The surface this binder covers is mostly small and nonpolar: a target helix lined with alanines and valines, with a threonine and a glutamate adding polar points. Beside it lie loops and strands that offer a lysine, an asparagine and a serine. The target is a peptidase inhibitor family I36 protein from Streptomyces, and the binder is a 66-residue minibinder that meets it with two helices. Every structure here, and every verdict on binding, comes from computation and not from a laboratory measurement.

Target sequence: MRSARLMTAAIATATLGVLVSTGAAQAQPSAGHGLLASYQGKTIDLSKDWQGAHTCAVFTQDDIRCYSSAAAGEKASGYQRSADTVALAAAEVGAAAVPACANDWLCLYQYKKGEGKRLIFKDEHWQNLDDYGFDNKTSSWRNRQGSGDTGKLAQYENGSSSGWNIKLSAKGYVSDMGSKDNQASSVHG

Starting binder sequence: SQQELENLLEIKNWVIMYFNEEIEEVKKAGSGADAKARIADLRRQLAGYKRKYDRKIRELRERMAQ

This is the structural model for those sequences.
């Protein structure tokens, strides 16, 4: 598994001007690394280290916000338990808890039954999970995006058809991916 | 509202699926008197929840007809 976007944060060019870059005298390009997110007032590279974040929410590839707890991520994505009819039904009948996933979001979970780190998406195109530091880590998922079959997971990058490819049915939940556990490398939200 | 009605129907369908899956798990685990008693209890619970949601759906449809 050599997938690391081992990004080198450093590369240099000469720079002059009135622009005050806090990095250095030379601007550092952002190409060739994983996706950047805001977390606790800092910018972090998700492909390298989530730095203790629990949930990262992808509003767009240019607007990724991470949170230190499930509850903080739920609040940020607009989750309302009172509007989560399936979660309320599960609680009423004594079924296993259904993990939170805000309306209009696709939610990937690190462990079975919605446990562990969460990577959640509003975006609607193929994305490689290695760029988020989440390659081969999805064990369960919940999709609350709109009607139709808009969510997908694929074994390999870029939605490749050379491995398995599954639909994440609208309003669906899979608590245990079984034989496909820890194998997904790309997602379409 | 129409959205509220669709939510109630979704809950009812989910509950039906949940109890049917639980019953199948009990059948896989055994076939003796304990399994039969468990299945009967699950069916009783399912019937109760179906009545509950059918009532909620009926009441909502009556309000929407006003």
């Amino acid at each position: 598994m050599r997938s690391a976007r081992l990004m080198t944060a450093a590369i240099a060019t000469a720079t002059l001007g009135v622009l005050v870059s806090t990095g250095a005298a030379q601007a550092q390009p952002s190409a060739g690394h994983g996706l950047l997110a805001s977390y606790q007032g800092k910018t972090i590279d998700l492909s390298k280290d989530w730095q203790g974040a629990h949930t990262c929410a992808v509003f767009t590839q240019d607007d990724i916000r991470c949170y230190s707890s499930a509850a903080a991520g739920e609040k940020a994505s607009g989750y309302q338990r009172s509007a989560d009819t399936v979660a309320l039904a599960a609680a009423e009948v004594g079924a296993a808890a259904v993990p939170a996933c805000a309306n209009d979001w696709l939610c990937l979970y690190q462990y079975k039954k919605g446990e562990g780190k969460r990577l959640i998406f509003k975006d609607e195109h193929w994305q490689n999970l290695d760029d988020y530091g989440f390659d081969n880590k999805t064990s369960s998922w919940r999709n609350r995006q709109g009607s139709g079959d808009t969510g997908k997971l694929a074994q390999y990058e870029n939605g490749s058809s050379s491995g398995w490819n599954i639909k994440l049915s609208a309003k669906g939940y899979v608590s245990d991916m079984g034989s496909k556990d820890n194998q997904a490398s790309s997602v379409h939200g | 509202s129409q959205q509220e009605l669709e939510n109630l129907l979704e809950i009812k369908n989910w509950v039906i699926m949940y109890f049917n899956e639980e019953i199948e798990e009990v059948k896989k685990a055994g076939s003796g008197a304990d399994a039969k008693a468990r299945i009967a209890d699950l069916r009783r619970q399912l019937a109760g929840y179906k009545r509950k949601y059918d009532r909620k759906i009926r009441e909502l449809r009556e309000r929407m007809a006003q």

In the starting design, the binder's first helix does most of the work. Its I11 and W14 pack along the target helix at T85, V86, A89 and A90, V15, Y18 and F19 gather around V93, and E10 forms a salt bridge with K171. From the second helix, Y49, K52 and Y53 all engage E92. This design is the first "current lead"; each variant below is built on the current lead and compared with it.

### Variant 1: E10W/Y49V

Introducing E10W/Y49V is predicted to lower binding to the target by a large margin, so the current lead stays. Before the change, binder E10 pairs with K171 and Y49 packs on E92 and V93. The variant has no reliably predicted placement, so its new contacts can't be read. Losing the negative charge opposite K171 may contribute, but the two changes can't be separated.

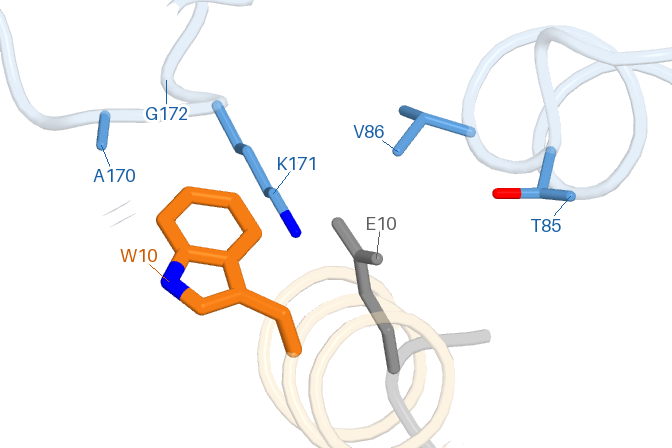
Close-up of E10W near target residues T85, V86 and K171, with the old side chain gray, the new one orange and the target blue. Each close-up shows one of several predicted models, with close polar atoms joined by dashes; only those that persist from model to model count as bonds in the text.

### Variant 2: I11T

Following I11T, the modelled complex shows improved binding, and this variant becomes the current lead. Binder I11 packs on T85 and A89; T11 packs on T85 and V86 and also hydrogen-bonds to T85 and to the backbone of V86. A likely reason is that threonine adds polarity where the target can use it. Nearby, Q3 gains a hydrogen bond to N103, while Y53 loses its bond to E92.

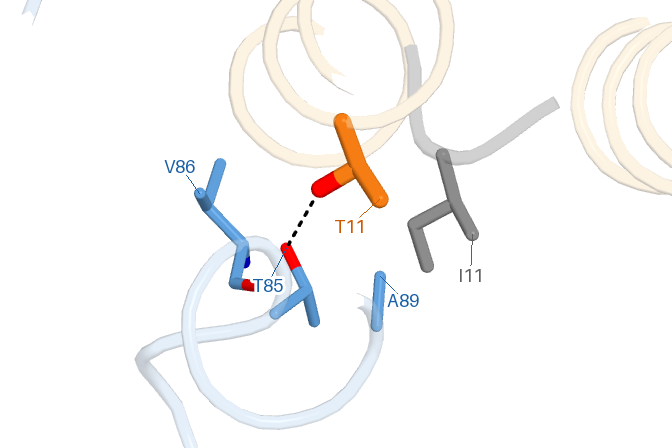
Close-up of I11T beside target residues T85, V86 and A89.

### Variant 3: E10P/K52R

Within the binder, the E10P/K52R change is predicted to decrease affinity for the target greatly; the current lead is kept. E10 touches V86 and K171, whereas P10 touches only K171. R52 keeps the salt bridge to E92 that K52 makes. The whole pose shifts, and the hydrogen bonds from Q3 to N103 and from T11 to the V86 backbone disappear. Proline fits poorly inside a helix, which may be part of the cause, though the pair was tested only together.

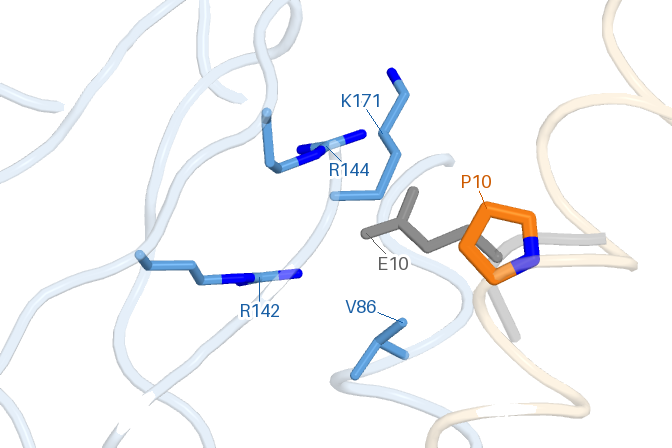
Close-up of E10P near target residues V86, R142, R144 and K171.

### Variant 4: K52H

If the binder is given K52H, it is predicted to bind the target worse, and the current lead stays. K52 on the second helix forms a salt bridge with target E92; H52 makes no lasting contact. Histidine is shorter and mostly uncharged at neutral pH, so it probably answers the glutamate less well. The hydrogen bonds from Q3 to N103 and from T11 to the V86 backbone are lost too.

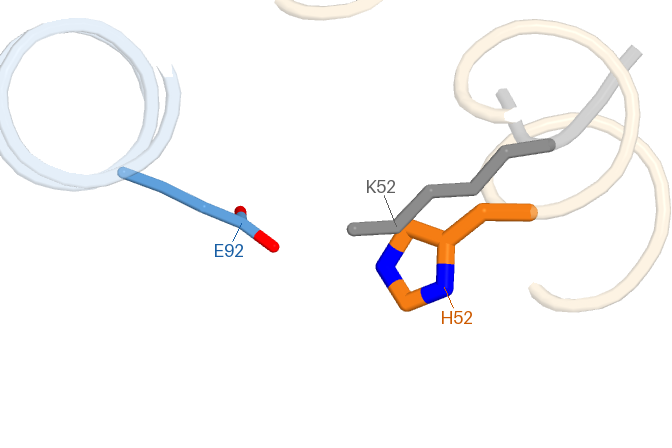
Close-up of K52H and target residue E92.

### Variant 5: A29E

Judged against the current lead, A29E confers essentially no change in predicted binding, so it is not carried forward. Position 29 lies near the end of the first helix, away from the target, and neither alanine nor glutamate makes a steady contact there. The result is what one would expect of a residue outside the interface.

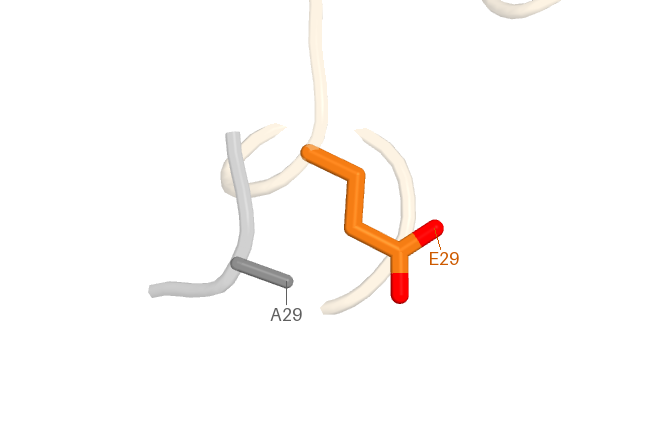
Close-up of A29E, where no target residue is close enough to be drawn.

### Variant 6: Q3R/W14H

Predicted binding by the Q3R/W14H variant trails that of the current lead by a wide margin, and the lead stands. W14 packs broadly on V86, A89, A90, V93, A95 and V98, while Q3 hydrogen-bonds to N103. With both changed, the prediction settles on no trustworthy pose. Histidine is smaller and more polar than tryptophan, so it may suit this nonpolar patch poorly, but Q3R could share the blame.

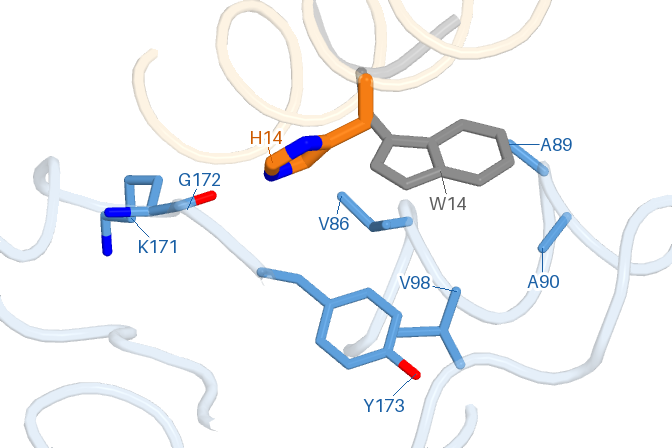
Close-up of W14H laid onto the earlier design's pose, with target residues V86, A89, A90 and V98 among those drawn.

### Variant 7: Y49W

Introducing Y49W is predicted to lower binding to the target, and the current lead remains. Binder Y49 packs on E92 and V93, and W49 packs on the same two residues. The listed contacts therefore don't explain the drop. Tryptophan's greater bulk may fit less comfortably, but that is only a guess.

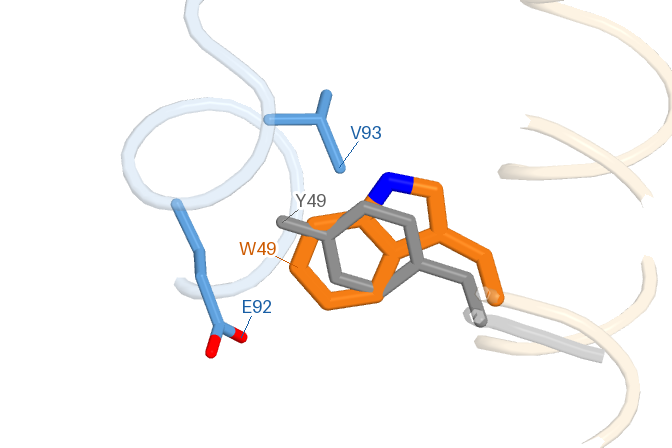
Close-up of Y49W against target residues E92 and V93.

### Variant 8: N7G/E10S

Following N7G/E10S, the modelled complex shows impaired binding, so the current lead is unchanged. N7 hydrogen-bonds to T85 through its own backbone, and G7 keeps only a faint contact there. E10 touches V86 and K171; S10 keeps only K171. The T11 bond to the V86 backbone also goes. Serine is smaller and uncharged, which probably weakens the match to K171, though the share owed to each change is unknown.

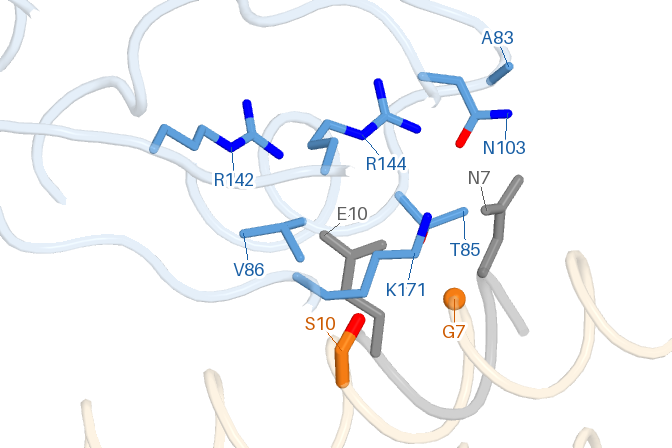
Close-up of N7G and E10S near target residues T85, V86, N103 and K171.

### Variant 9: Q3L/E10M

Within the binder, the Q3L/E10M change is predicted to decrease affinity for the target, and the current lead is retained. Q3 hydrogen-bonds to N103, but L3 only grazes it. M10 still packs on K171 but no longer reaches V86. Both replacements are nonpolar, so a likely reason is that they give polar target residues less to pair with. Which one matters more is not resolved.

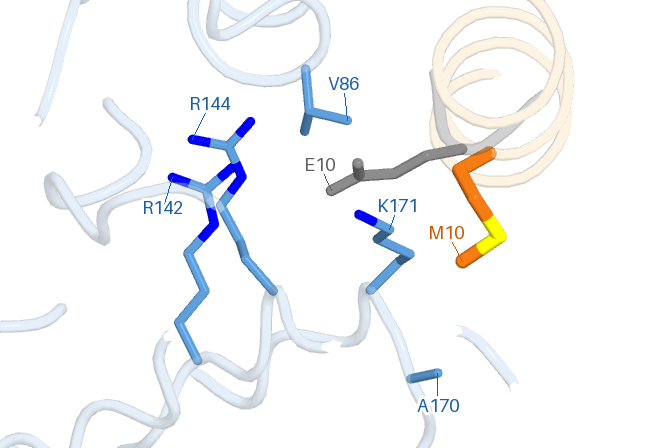
Close-up of E10M near target residues V86, R142, R144, A170 and K171.

### Variant 10: W14F

If the binder is given W14F, it is predicted to bind the target better, and this variant becomes the current lead. F14 still packs on V86, A90, A95 and V98, giving up W14's contacts with A89 and V93. Elsewhere, binder E6 gains a hydrogen bond to S147. Perhaps a smaller aromatic ring suits this patch of small residues better.

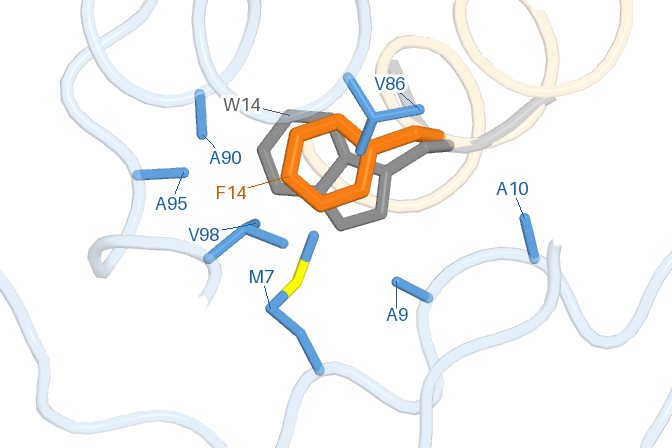
Close-up of W14F, with the old binder laid onto the new pose, near target residues V86, A90, A95 and V98.

### Variant 11: E22D

Judged against the current lead, E22D confers greatly diminished predicted binding, and it is not carried forward. Position 22 touches no target residue with either side chain. The one listed loss is a hydrogen bond between binder N7 and target K171, well away from the change. The contacts don't show why such a modest shortening should cost so much.

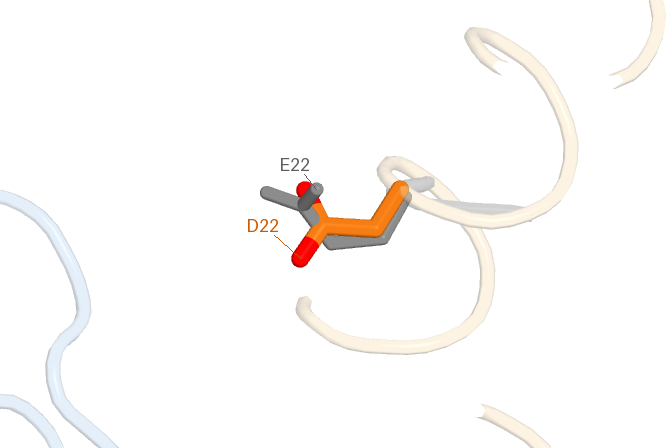
Close-up of E22D, with the old binder laid onto the new pose and no target residue near enough to be drawn.

### Variant 12: Y49R

Predicted binding by the Y49R variant trails that of the current lead by a wide margin, so the lead holds. Y49 packs on E92 and V93; R49 forms a salt bridge with E92 and still packs on V93. That new charge pairing evidently doesn't compensate. Hydrogen bonds from Q3 to D104 and N7 to K171 vanish, as does T11's packing on T85. Placing a charge beside nonpolar V93 may be part of the problem.

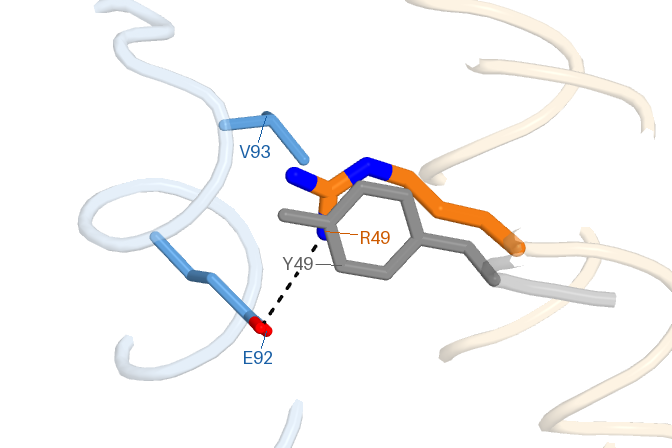
Close-up of Y49R with target residues E92 and V93.

### Variant 13: Y18R

Introducing Y18R is predicted to lower binding to the target severely, and the current lead stays. Y18 packs on V93 and A95 and hydrogen-bonds to the backbone of V93. With R18, no dependable pose emerges. The likely reason is that a charged, non-aromatic side chain is a poor substitute in this nonpolar spot.

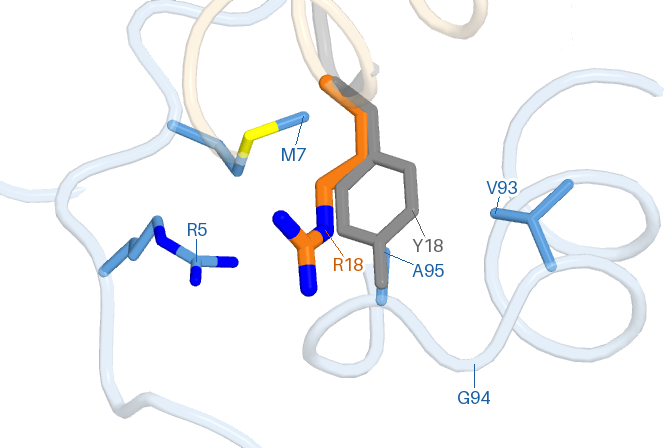
Close-up of Y18R laid onto the earlier design's pose, near target residues V93, G94 and A95.

### Variant 14: Q3N/E25K

Following Q3N/E25K, the modelled complex shows improved binding, and this variant becomes the current lead. Q3 hydrogen-bonds to D104 and K171; N3, a shorter amide, bonds to N103 and K171. Position 25 has no steady target contact before or after. The contact change is at position 3, but that doesn't prove Q3N is responsible, since E25K was never tested alone.

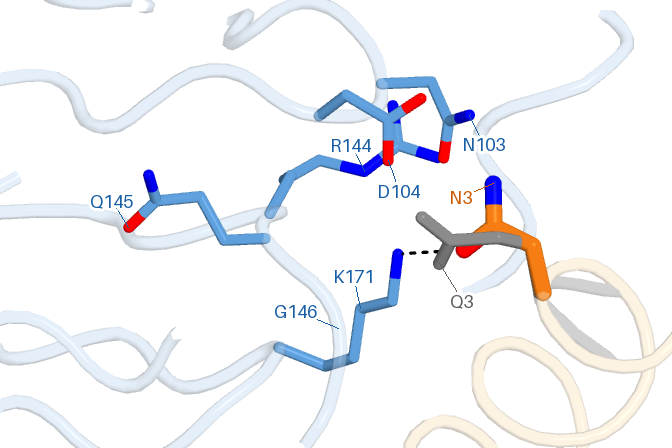
Close-up of Q3N near target residues N103, D104 and K171.

### Variant 15: T11V

Within the binder, the T11V change is predicted to decrease affinity for the target greatly; the current lead is kept. V11 still packs on T85 and V86 but loses T11's hydrogen bonds to T85 and to the V86 backbone. Valine is similar in size but nonpolar, so those lost bonds are the likely reason. The N3 bond to N103 also goes, while Y53 gains one to E92.

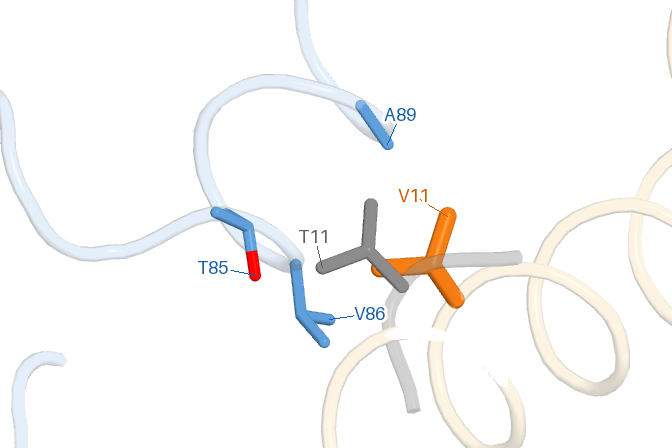
Close-up of T11V beside target residues T85, V86 and A89.

### Variant 16: N7K/F19L

If the binder is given N7K/F19L, it is predicted to bind the target far worse, and the current lead remains. N7 hydrogen-bonds to and packs on K171; K7 only brushes T85. F19 packs on V93, while L19 has no steady contact. N3 and E6 lose their hydrogen bonds to N103, K171 and the S147 backbone, despite some new packing by E10, F14 and V15. Like charges at K7 and K171 may repel, but F19L may matter as well.

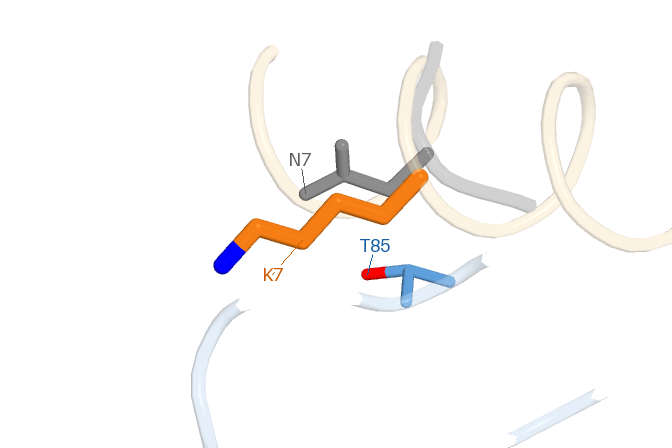
Close-up of N7K, with the old binder laid onto the new pose, near target residue T85.

### Variant 17: T11Q

Judged against the current lead, T11Q confers much diminished predicted binding, and the lead is unchanged. Q11 packs on T85 and A89 but makes neither of T11's hydrogen bonds. The bonds from N3 to N103 and K171, and from N7 to K171, are lost as well, while V15 gains packing on V93. Glutamine is polar but larger, so size probably matters here along with polarity.

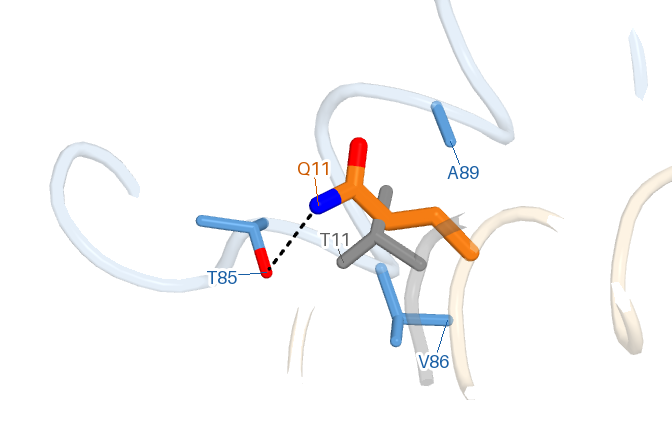
Close-up of T11Q beside target residues T85, V86 and A89.

### Variant 18: N7Q/F14I

Predicted binding by the N7Q/F14I variant trails that of the current lead by a wide margin, so the lead stands. N7 contacts K171, and F14 packs on V86, A90, A95 and V98. The variant has no confidently predicted pose, leaving its new contacts unknown. Losing the aromatic ring at position 14 is a plausible cause, but N7Q can't be excluded.

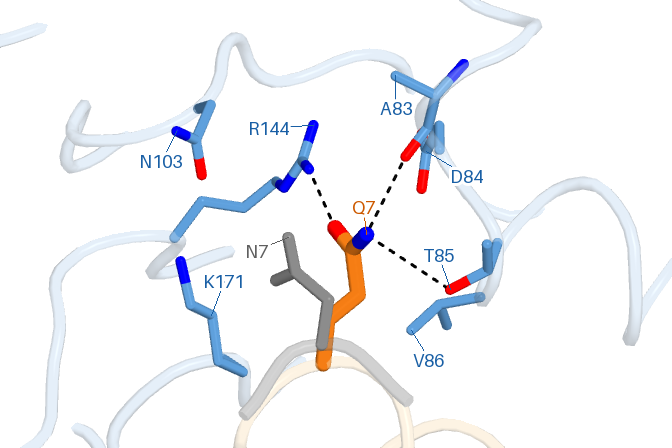
Close-up of N7Q near target residues T85, V86, N103 and K171.

### The overall best

The best design overall is the Q3N/E25K variant, which also carries I11T and W14F. It is predicted to bind far better than the starting design.

Final binder sequence: SQNELENLLETKNFVIMYFNEEIEKVKKAGSGADAKARIADLRRQLAGYKRKYDRKIRELRERMAQ

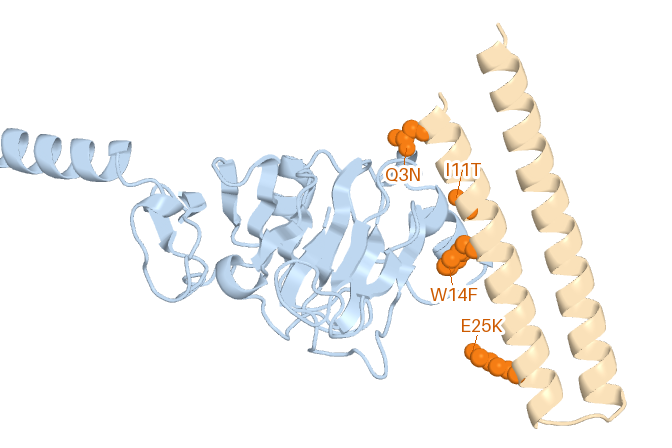
The whole final complex, with the target pale blue, the binder pale orange and the side chains that differ from the start shown as orange spheres.

### What this target wants from a binder

The predictions favor a first helix that combines nonpolar packing with well-placed polar groups. The clearest case is position 11, where every change was tested alone: threonine, small and able to hydrogen-bond at T85 and V86, is favored over isoleucine, valine and glutamine. At position 14, phenylalanine is favored over tryptophan against V86, A90, A95 and V98; histidine and isoleucine fared badly, though only alongside other changes.

Around V93, keep tyrosine at positions 18 and 49. Arginine is strongly disfavored at both, and even tryptophan is disfavored at 49. Phenylalanine at 19 looks worth keeping, but its only test was a joint one. At position 52, a positive charge suits E92, and histidine is a poor replacement. Arginine keeps the salt bridge, but its own effect is unknown.

Near K171 and N103, the favored side chains are polar: asparagine at 3 and 7, and glutamate at 10. This advice is less certain, because changes at these positions were always tested in pairs. Avoid assuming that one new salt bridge will rescue a disturbed interface, or that distant positions are all free to vary: A29E is predicted to be neutral, yet E22D is predicted to be costly for reasons the contacts don't reveal.